How does a small protein grip a surface that is oily in one place and charged in the next? This site on a bacterial phosphatidic acid phosphatase type 2/haloperoxidase domain-containing protein mixes hydrophobic helices with polar side chains, which are costly to bury without partners.

Target sequence: MRQAIIALLLVGCWLPAQTAQAASDVEVAGDILQVLIPSIGFGATLYLDDDQGRDQFLQSFASTVVITQVLKYSINRERPNGGSQSFPSGHTSAAFQGAAFIHARFGLSYAIPAYIGAAFVGYSRVESNKHYNSDVFAGALIGSLSAFYFSDPYNGISMQPKASQSGYGAQLSVAW

Starting minibinder, 63 residues: PKEDIKMFMDLMVFFIKDPGTLVKVEVEDEEDSVEYYIELKGGVIVIAYFDEKEGLWEVKFYQ

In silico complex, binder last:
């Protein structure tokens, strides 16, 4: 299970590039990962029947959404591409909330691939002219701080990784 | 768990709507299952599916 989650994080763009230009490919991968990373964190709570972790995930995710949206509206910074509501980056805050939740609840060893993916999400926003670097850093902080504020370590979990089975493609499946 | 999944997915949909990333959302809400069909800008399709009787949570990405 753990290895399949890690593999899904690293294979965010297995066939999608056939109809898109290079900048579009990076943006698409970022769009996928902003959904995928929180979905993995949430899915882990379902897999482990972790009711407490599921509540903590939802509290931190909702807080991330609310804080990000309030700041976007209140500050309404102009984007590099001329659009509005640049500060802070929503993509980045969602991805880092997911990664930091995995870190806070299940340990850093499980979270490392998610943090790599979340960093790529931030990069994809700057590369696509959707955000400034400062928007990305703020998003990362909001998501990460929200996750750590609401989340406690999972009972009986240590920072000791173990091998698991892998999956294929950009797909997450959890059964219980 | 179905209500927790709906809360997560509703927040996710709301969140991605803000940067103009979201093209279309369709929700099929049944007694023991729920499906979110999400079309993103750039042609990415996200299907998030939960079935309580099967104990299944899937998020699939297509382009």

Every structure here, and every rise, fall or lack of change in affinity, is estimated by computation rather than measured. Mutations are always in the binder, and each mutant is compared with the parent sequence, the best design up to that point.

## Val44Met + Lys60Tyr

What does Val44Met + Lys60Tyr do, when the valine touches target Val28 and Ile32 and the lysine lies against target Gln171?

Predicted affinity is much lower. Met44 meets target Asp31 and Ile32, while Tyr60 finds no lasting partner. Either mutation could be responsible.

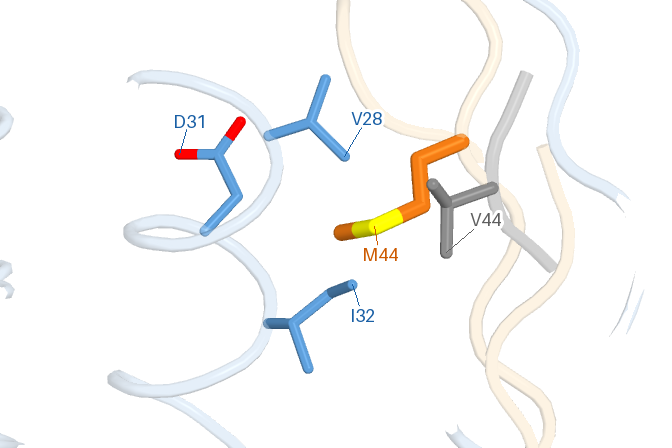
Val44Met near target Val28, Asp31 and Ile32, with the old side chain gray, the new one orange and target residues blue. Dashes in these pictures mark polar contacts in a single prediction; only those that persist from model to model count as bonds in the text.

## Lys60Met

What if that lysine beside target Gln171 changes alone, as Lys60Met?

The mutant has lower predicted affinity. Methionine still touches Gln171, so the contacts do not explain the drop.

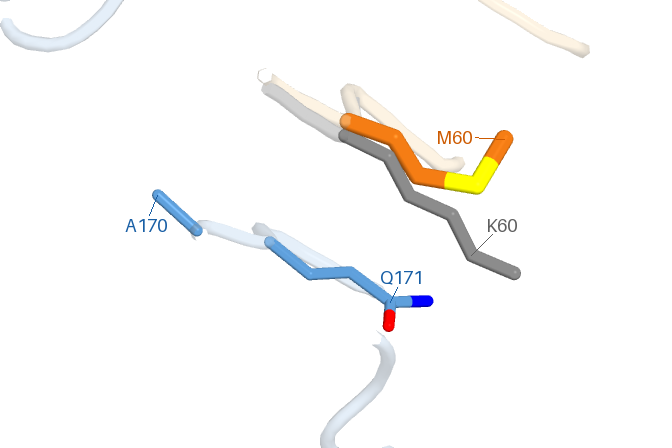
Lys60Met beside target Ala170 and Gln171.

## Met12Trp

Met12, in the binder's helix, rests on target Val35, Pro38 and Phe61. How does Met12Trp fare?

It lowers predicted affinity. Tryptophan adds target Gln34 and Ala94, but the binder shifts and loses backbone hydrogen bonds to target Val174 and Trp176. The large ring may not fit without displacing the helix.

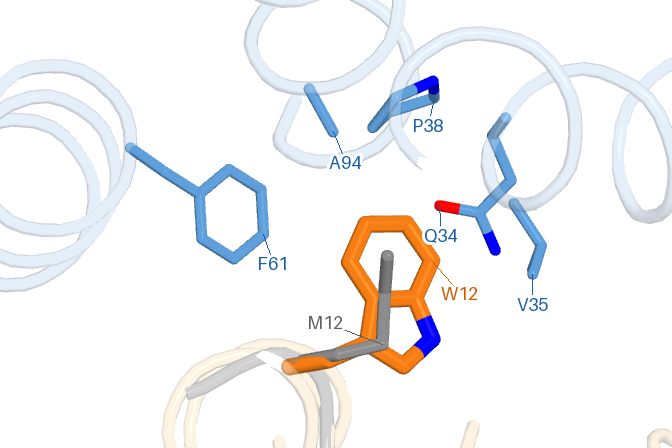
Met12Trp among target Gln34, Val35, Pro38, Phe61 and Ala94.

## Gly42Ser

What comes of Gly42Ser, at a loop position with no consistent target contact?

Predicted affinity is higher, and this mutant becomes the parent sequence. Serine hydrogen-bonds to target Asp31, a likely source of the gain, since a hydroxyl pairs well with a carboxylate. This binder also shifts and loses the bonds to target Val174 and Trp176, so those appear dispensable.

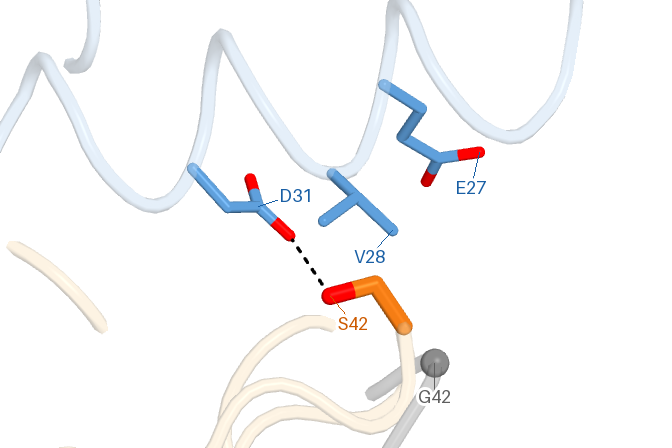
Gly42Ser near target Glu27, Val28 and Asp31.

## Phe8Trp

Binder Phe8 nestles among target Pro38, Ser39, Phe42, Phe57 and Phe61. What happens with Phe8Trp?

The result is lower predicted affinity, even though the bonds to target Val174 and Trp176 return. Tryptophan has the same neighbours as phenylalanine, which suggests that the pocket suits the smaller ring's shape better.

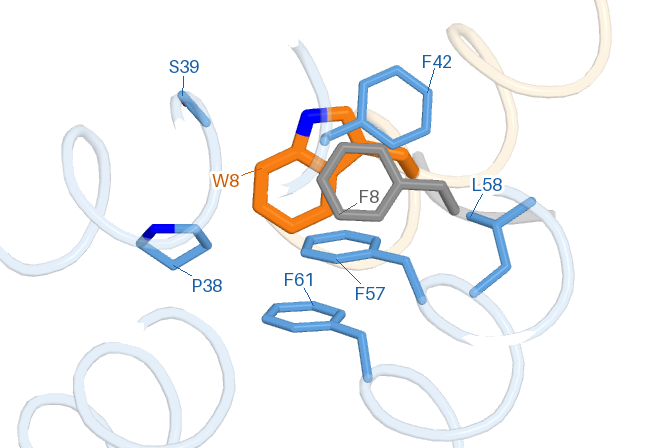
Phe8Trp among target Pro38, Ser39, Phe42, Phe57 and Phe61.

## Leu11Lys + Trp57Leu

How about Leu11Lys + Trp57Leu, replacing a helix leucine on target Phe61 and Ala62 and a strand tryptophan on target Leu46?

Predicted affinity is far lower. The binder moves, with Lys11 keeping only Phe61 and Leu57 still on Leu46. A charge on this hydrophobic surface is plausibly costly, but the missing aromatic ring may matter too.

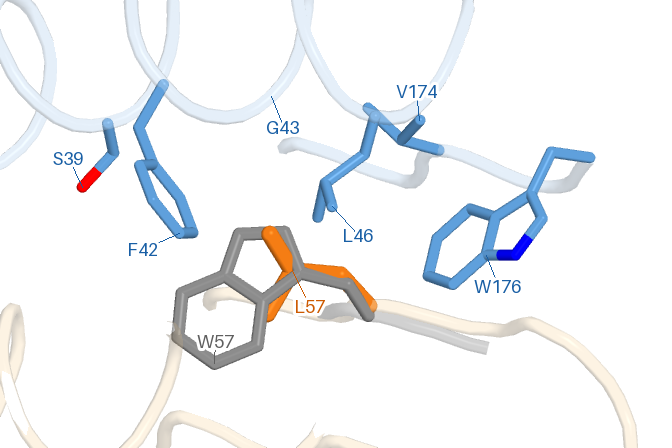
Trp57Leu near target Phe42, Leu46, Val174 and Trp176.

## Pro1Gln

Does Pro1Gln matter, given that the proline only grazes target Leu46 and Arg54?

Yes, predicted affinity is lower. Glutamine brushes Leu46 alone, and such faint contacts offer no clear explanation.

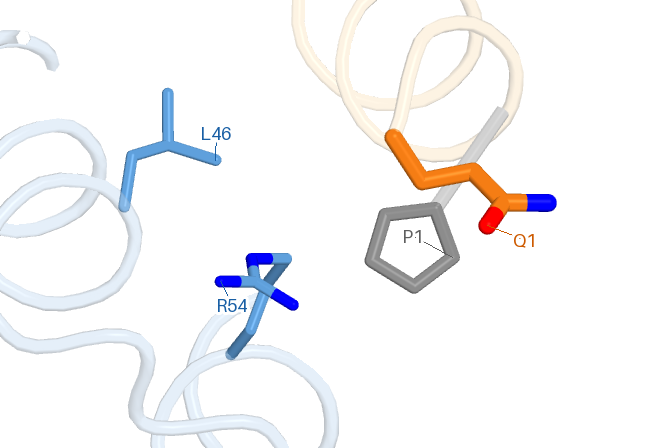
Pro1Gln beside target Leu46 and Arg54.

## Asp4Ile + Gln63Ala

Binder Asp4 forms a salt bridge with target Arg54, touches Leu58 and sits near the like charge of Asp55, while binder Gln63 meets target Val28. What follows from Asp4Ile + Gln63Ala?

This pair has much lower predicted affinity. Ile4 lies against target Phe42 and Arg54 with no salt bridge, Ala63 hardly reaches the target, and binder Met7 leaves target Leu58. The charge pair may help seat the helix, although neither mutation is tested alone.

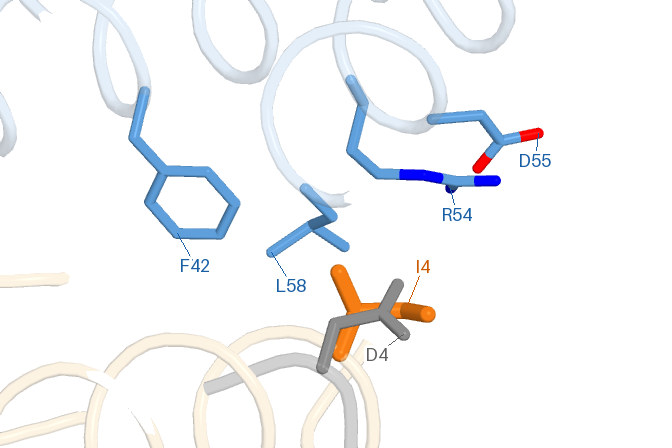
Asp4Ile among target Phe42, Arg54, Asp55 and Leu58.

## Phe15Asn

What is the effect of Phe15Asn, where the helix presents a ring to target Phe61, Thr64, Val65, Thr68, Gly90 and Ala94?

Predicted affinity comes out higher, and Asn15 joins Ser42 in the parent sequence. Asparagine stays against target Val65 and hydrogen-bonds to Gln69 and the backbone of Gly90. A small amide probably satisfies polar groups that a phenyl ring can only cover.

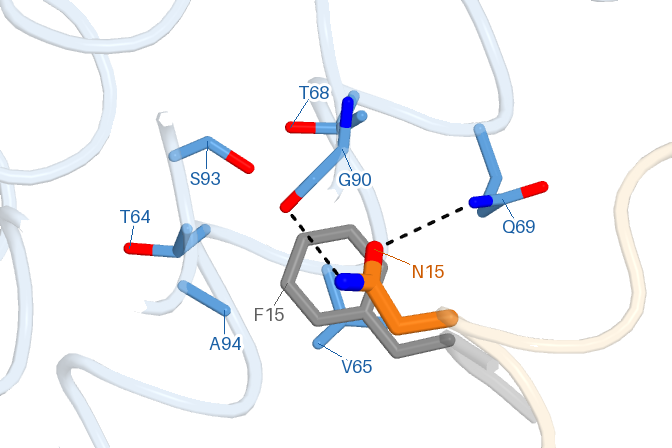
Phe15Asn near target Val65, Thr68, Gln69, Gly90 and Ala94.

## Asp4Leu + Trp57Ile

Binder Asp4 still pairs with target Arg54, and binder Trp57 now covers target Phe42 and Leu46. Where does Asp4Leu + Trp57Ile lead?

It leads to far lower predicted affinity. Leu4 touches target Arg54 and Leu58 but cannot form the salt bridge, Ile57 retains only Leu46, and the binder shifts. Both losses echo earlier double mutants, and their shares cannot be separated.

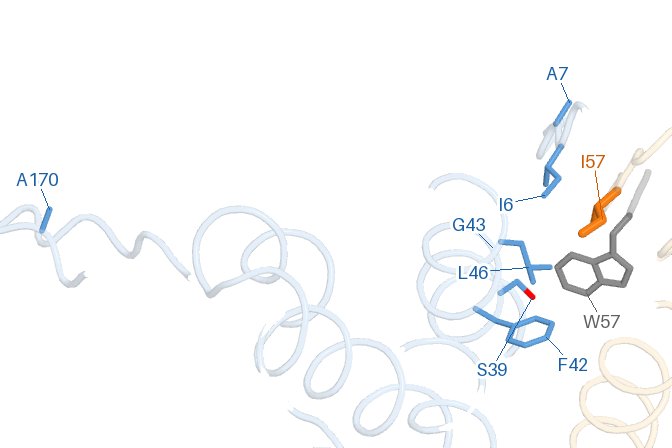
Trp57Ile near target Ser39, Phe42, Gly43 and Leu46.

## Thr21Val + Trp57Phe

And Thr21Val + Trp57Phe, which changes that same tryptophan along with a loop threonine skimming target His91 and Arg125?

Predicted affinity is about the same, so neither mutation is kept. Val21 settles against His91, and Phe57 holds both target Phe42 and Leu46, suggesting that a smaller aromatic ring can do the job.

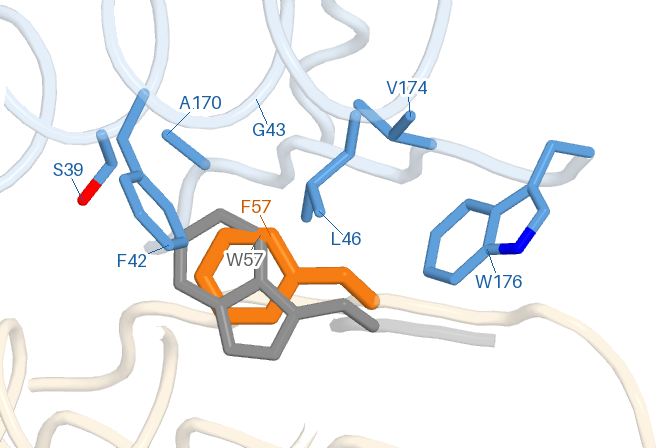
Trp57Phe near target Phe42, Leu46, Val174 and Trp176.

## Asp18Gly

Near the end of the binder's helix, Asp18 makes salt bridges with target Lys72 and Arg79. What does Asp18Gly change?

Predicted affinity hardly moves, and the parent sequence stays. Gly18 makes no regular contact, so the bridges may be worth little more than the cost of drawing their charges away from water.

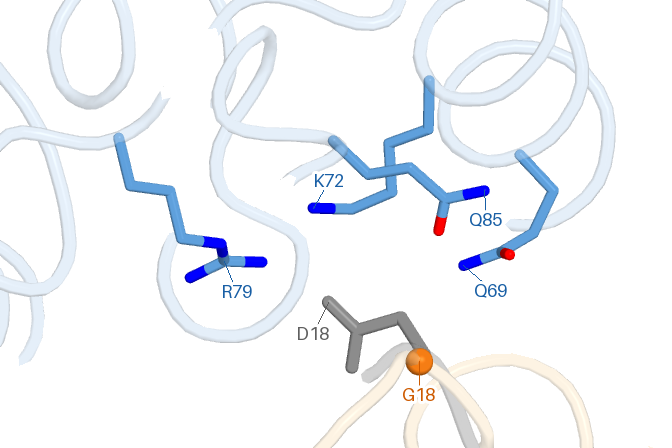
Asp18Gly near target Gln69, Lys72, Arg79 and Gln85.

## Leu56Asn

How does Leu56Asn compare, at a strand position without a stable target partner?

It leaves predicted affinity essentially unchanged and is not carried forward. Asparagine also finds no partner, consistent with a position outside the interface.

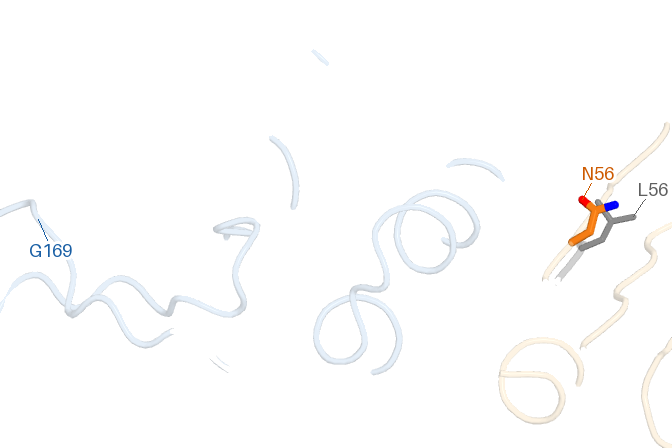
Leu56Asn with target Gly169.

## Phe8Thr + Val44Phe

Binder Phe8 fills the pocket lined by target Phe42, Phe57 and Phe61, and binder Val44 sits on target Val28 and Ile32. What does Phe8Thr + Val44Phe give?

Predicted affinity is much lower, and the binder cannot be placed reliably enough to read its contacts. Threonine may leave the pocket underfilled, phenylalanine may crowd its patch, or both.

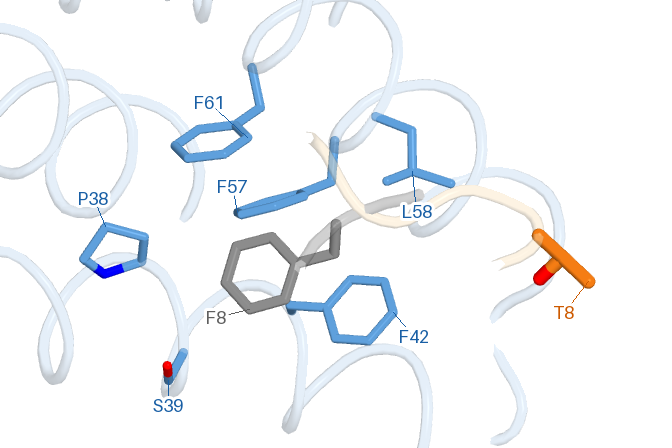
Phe8Thr, with the mutant overlaid on the parent's pose, among target Pro38, Phe42, Phe57 and Phe61.

## Trp57Phe

What does Trp57Phe do on its own, where the tryptophan lies over target Phe42 and Leu46?

The predicted affinity is similar, and tryptophan stays. Although the binder shifts, Phe57 keeps both contacts and adds a backbone hydrogen bond to target Leu8. Either aromatic side chain seems adequate.

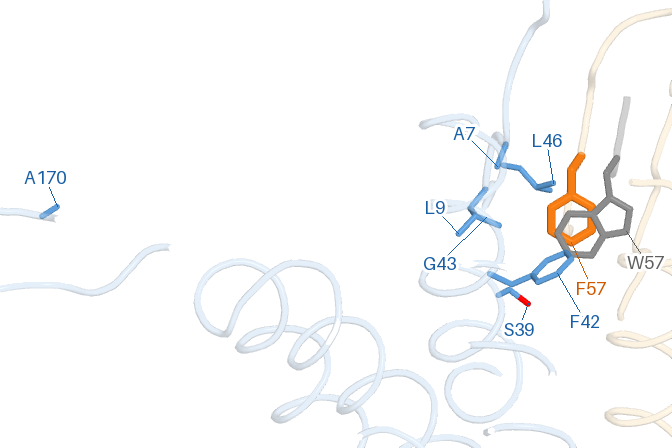
Trp57Phe near target Ala7, Leu9, Phe42 and Leu46.

## Asp18Gly + Pro19Glu

Binder Asp18 pairs with target Lys72 and Arg79, while binder Pro19 lightly brushes target Arg79, Ser84 and Gln85. How does Asp18Gly + Pro19Glu turn out?

Predicted affinity is higher, and both mutations enter the parent sequence. Gly18 makes only glancing contacts, but Glu19 forms salt bridges with target Lys72, Arg79 and Arg125. It also hydrogen-bonds to target His91 and His131 and to the backbone of Gly90 and His91. Binder Asn15 gives up a hydrogen bond to target Gln69.

Such a cluster of positive charges and hydrogen-bond donors suits a carboxylate. Since Asp18Gly alone is neutral, glutamate probably supplies the gain, though the flexible glycine may help it reach.

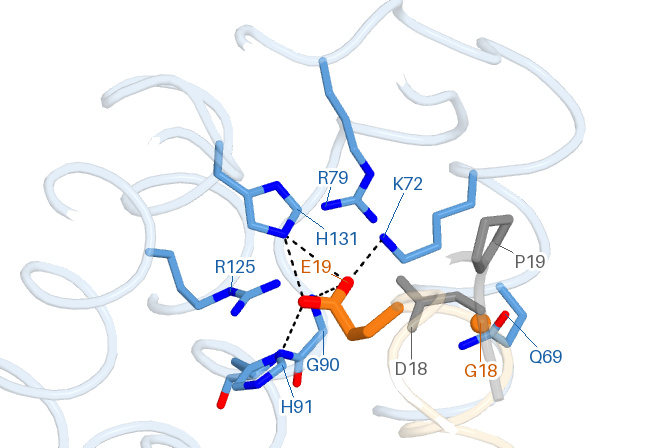
Asp18Gly + Pro19Glu, with the old binder overlaid on the new pose, near target Lys72, Arg79, His91, Arg125 and His131.

## Phe14His

What happens when Phe14His replaces a helix side chain lying on target Val65 and Gln69?

There is little change in predicted affinity, and phenylalanine is retained. Histidine touches the same two residues, so this partly polar spot appears to accept either ring.

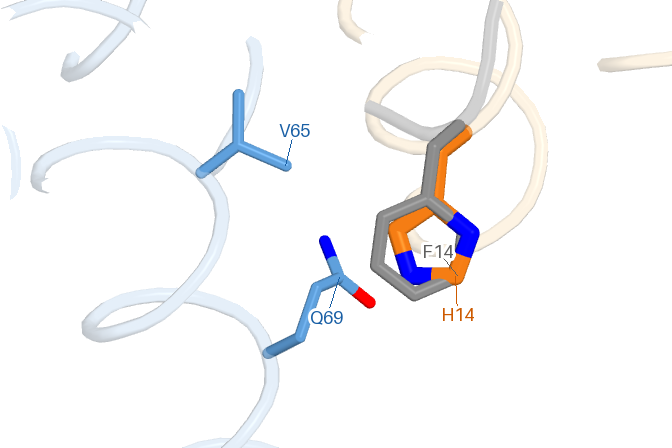
Phe14His beside target Val65 and Gln69.

## What does this target want from a binder?

The best design carries Phe15Asn + Asp18Gly + Pro19Glu + Gly42Ser, and its predicted affinity is much higher than that of the starting design.

Its sequence: PKEDIKMFMDLMVFNIKGEGTLVKVEVEDEEDSVEYYIELKSGVIVIAYFDEKEGLWEVKFYQ

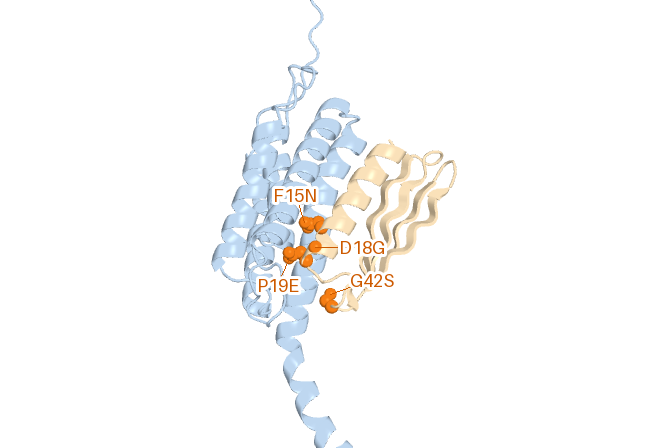
The final complex, with the target pale blue, the binder pale orange and side chains that differ from the start as orange spheres.

The predictions favor a hydrophobic centre with well-matched polar groups around it. On the binder's helix, Phe8, Leu11 and Met12 gather around target Phe61, flanked by binder Ile5, Met7 and Phe14. From the binder's strands, Val44, Val46 and Phe61 cover the target helix bearing Ile32 and Val35. Tryptophan or phenylalanine at binder position 57 spans target Phe42 and Leu46.

The predicted gains come from polar partners: glutamate at binder position 19 for the target's Lys72, Arg79 and Arg125 cluster, asparagine at 15 for the backbone of target Gly90, and serine at 42 for target Asp31. Binder positions 14, 18 and 56 tolerate the replacements tried.

The predictions disfavor tryptophan at binder positions 8 and 12, as well as Pro1Gln and Lys60Met. On the weaker evidence of double mutants, they also favor keeping aspartate at 4 opposite target Arg54, and avoiding a charge at 11, a small side chain at 8, extra bulk at 44 or an aliphatic residue at 57.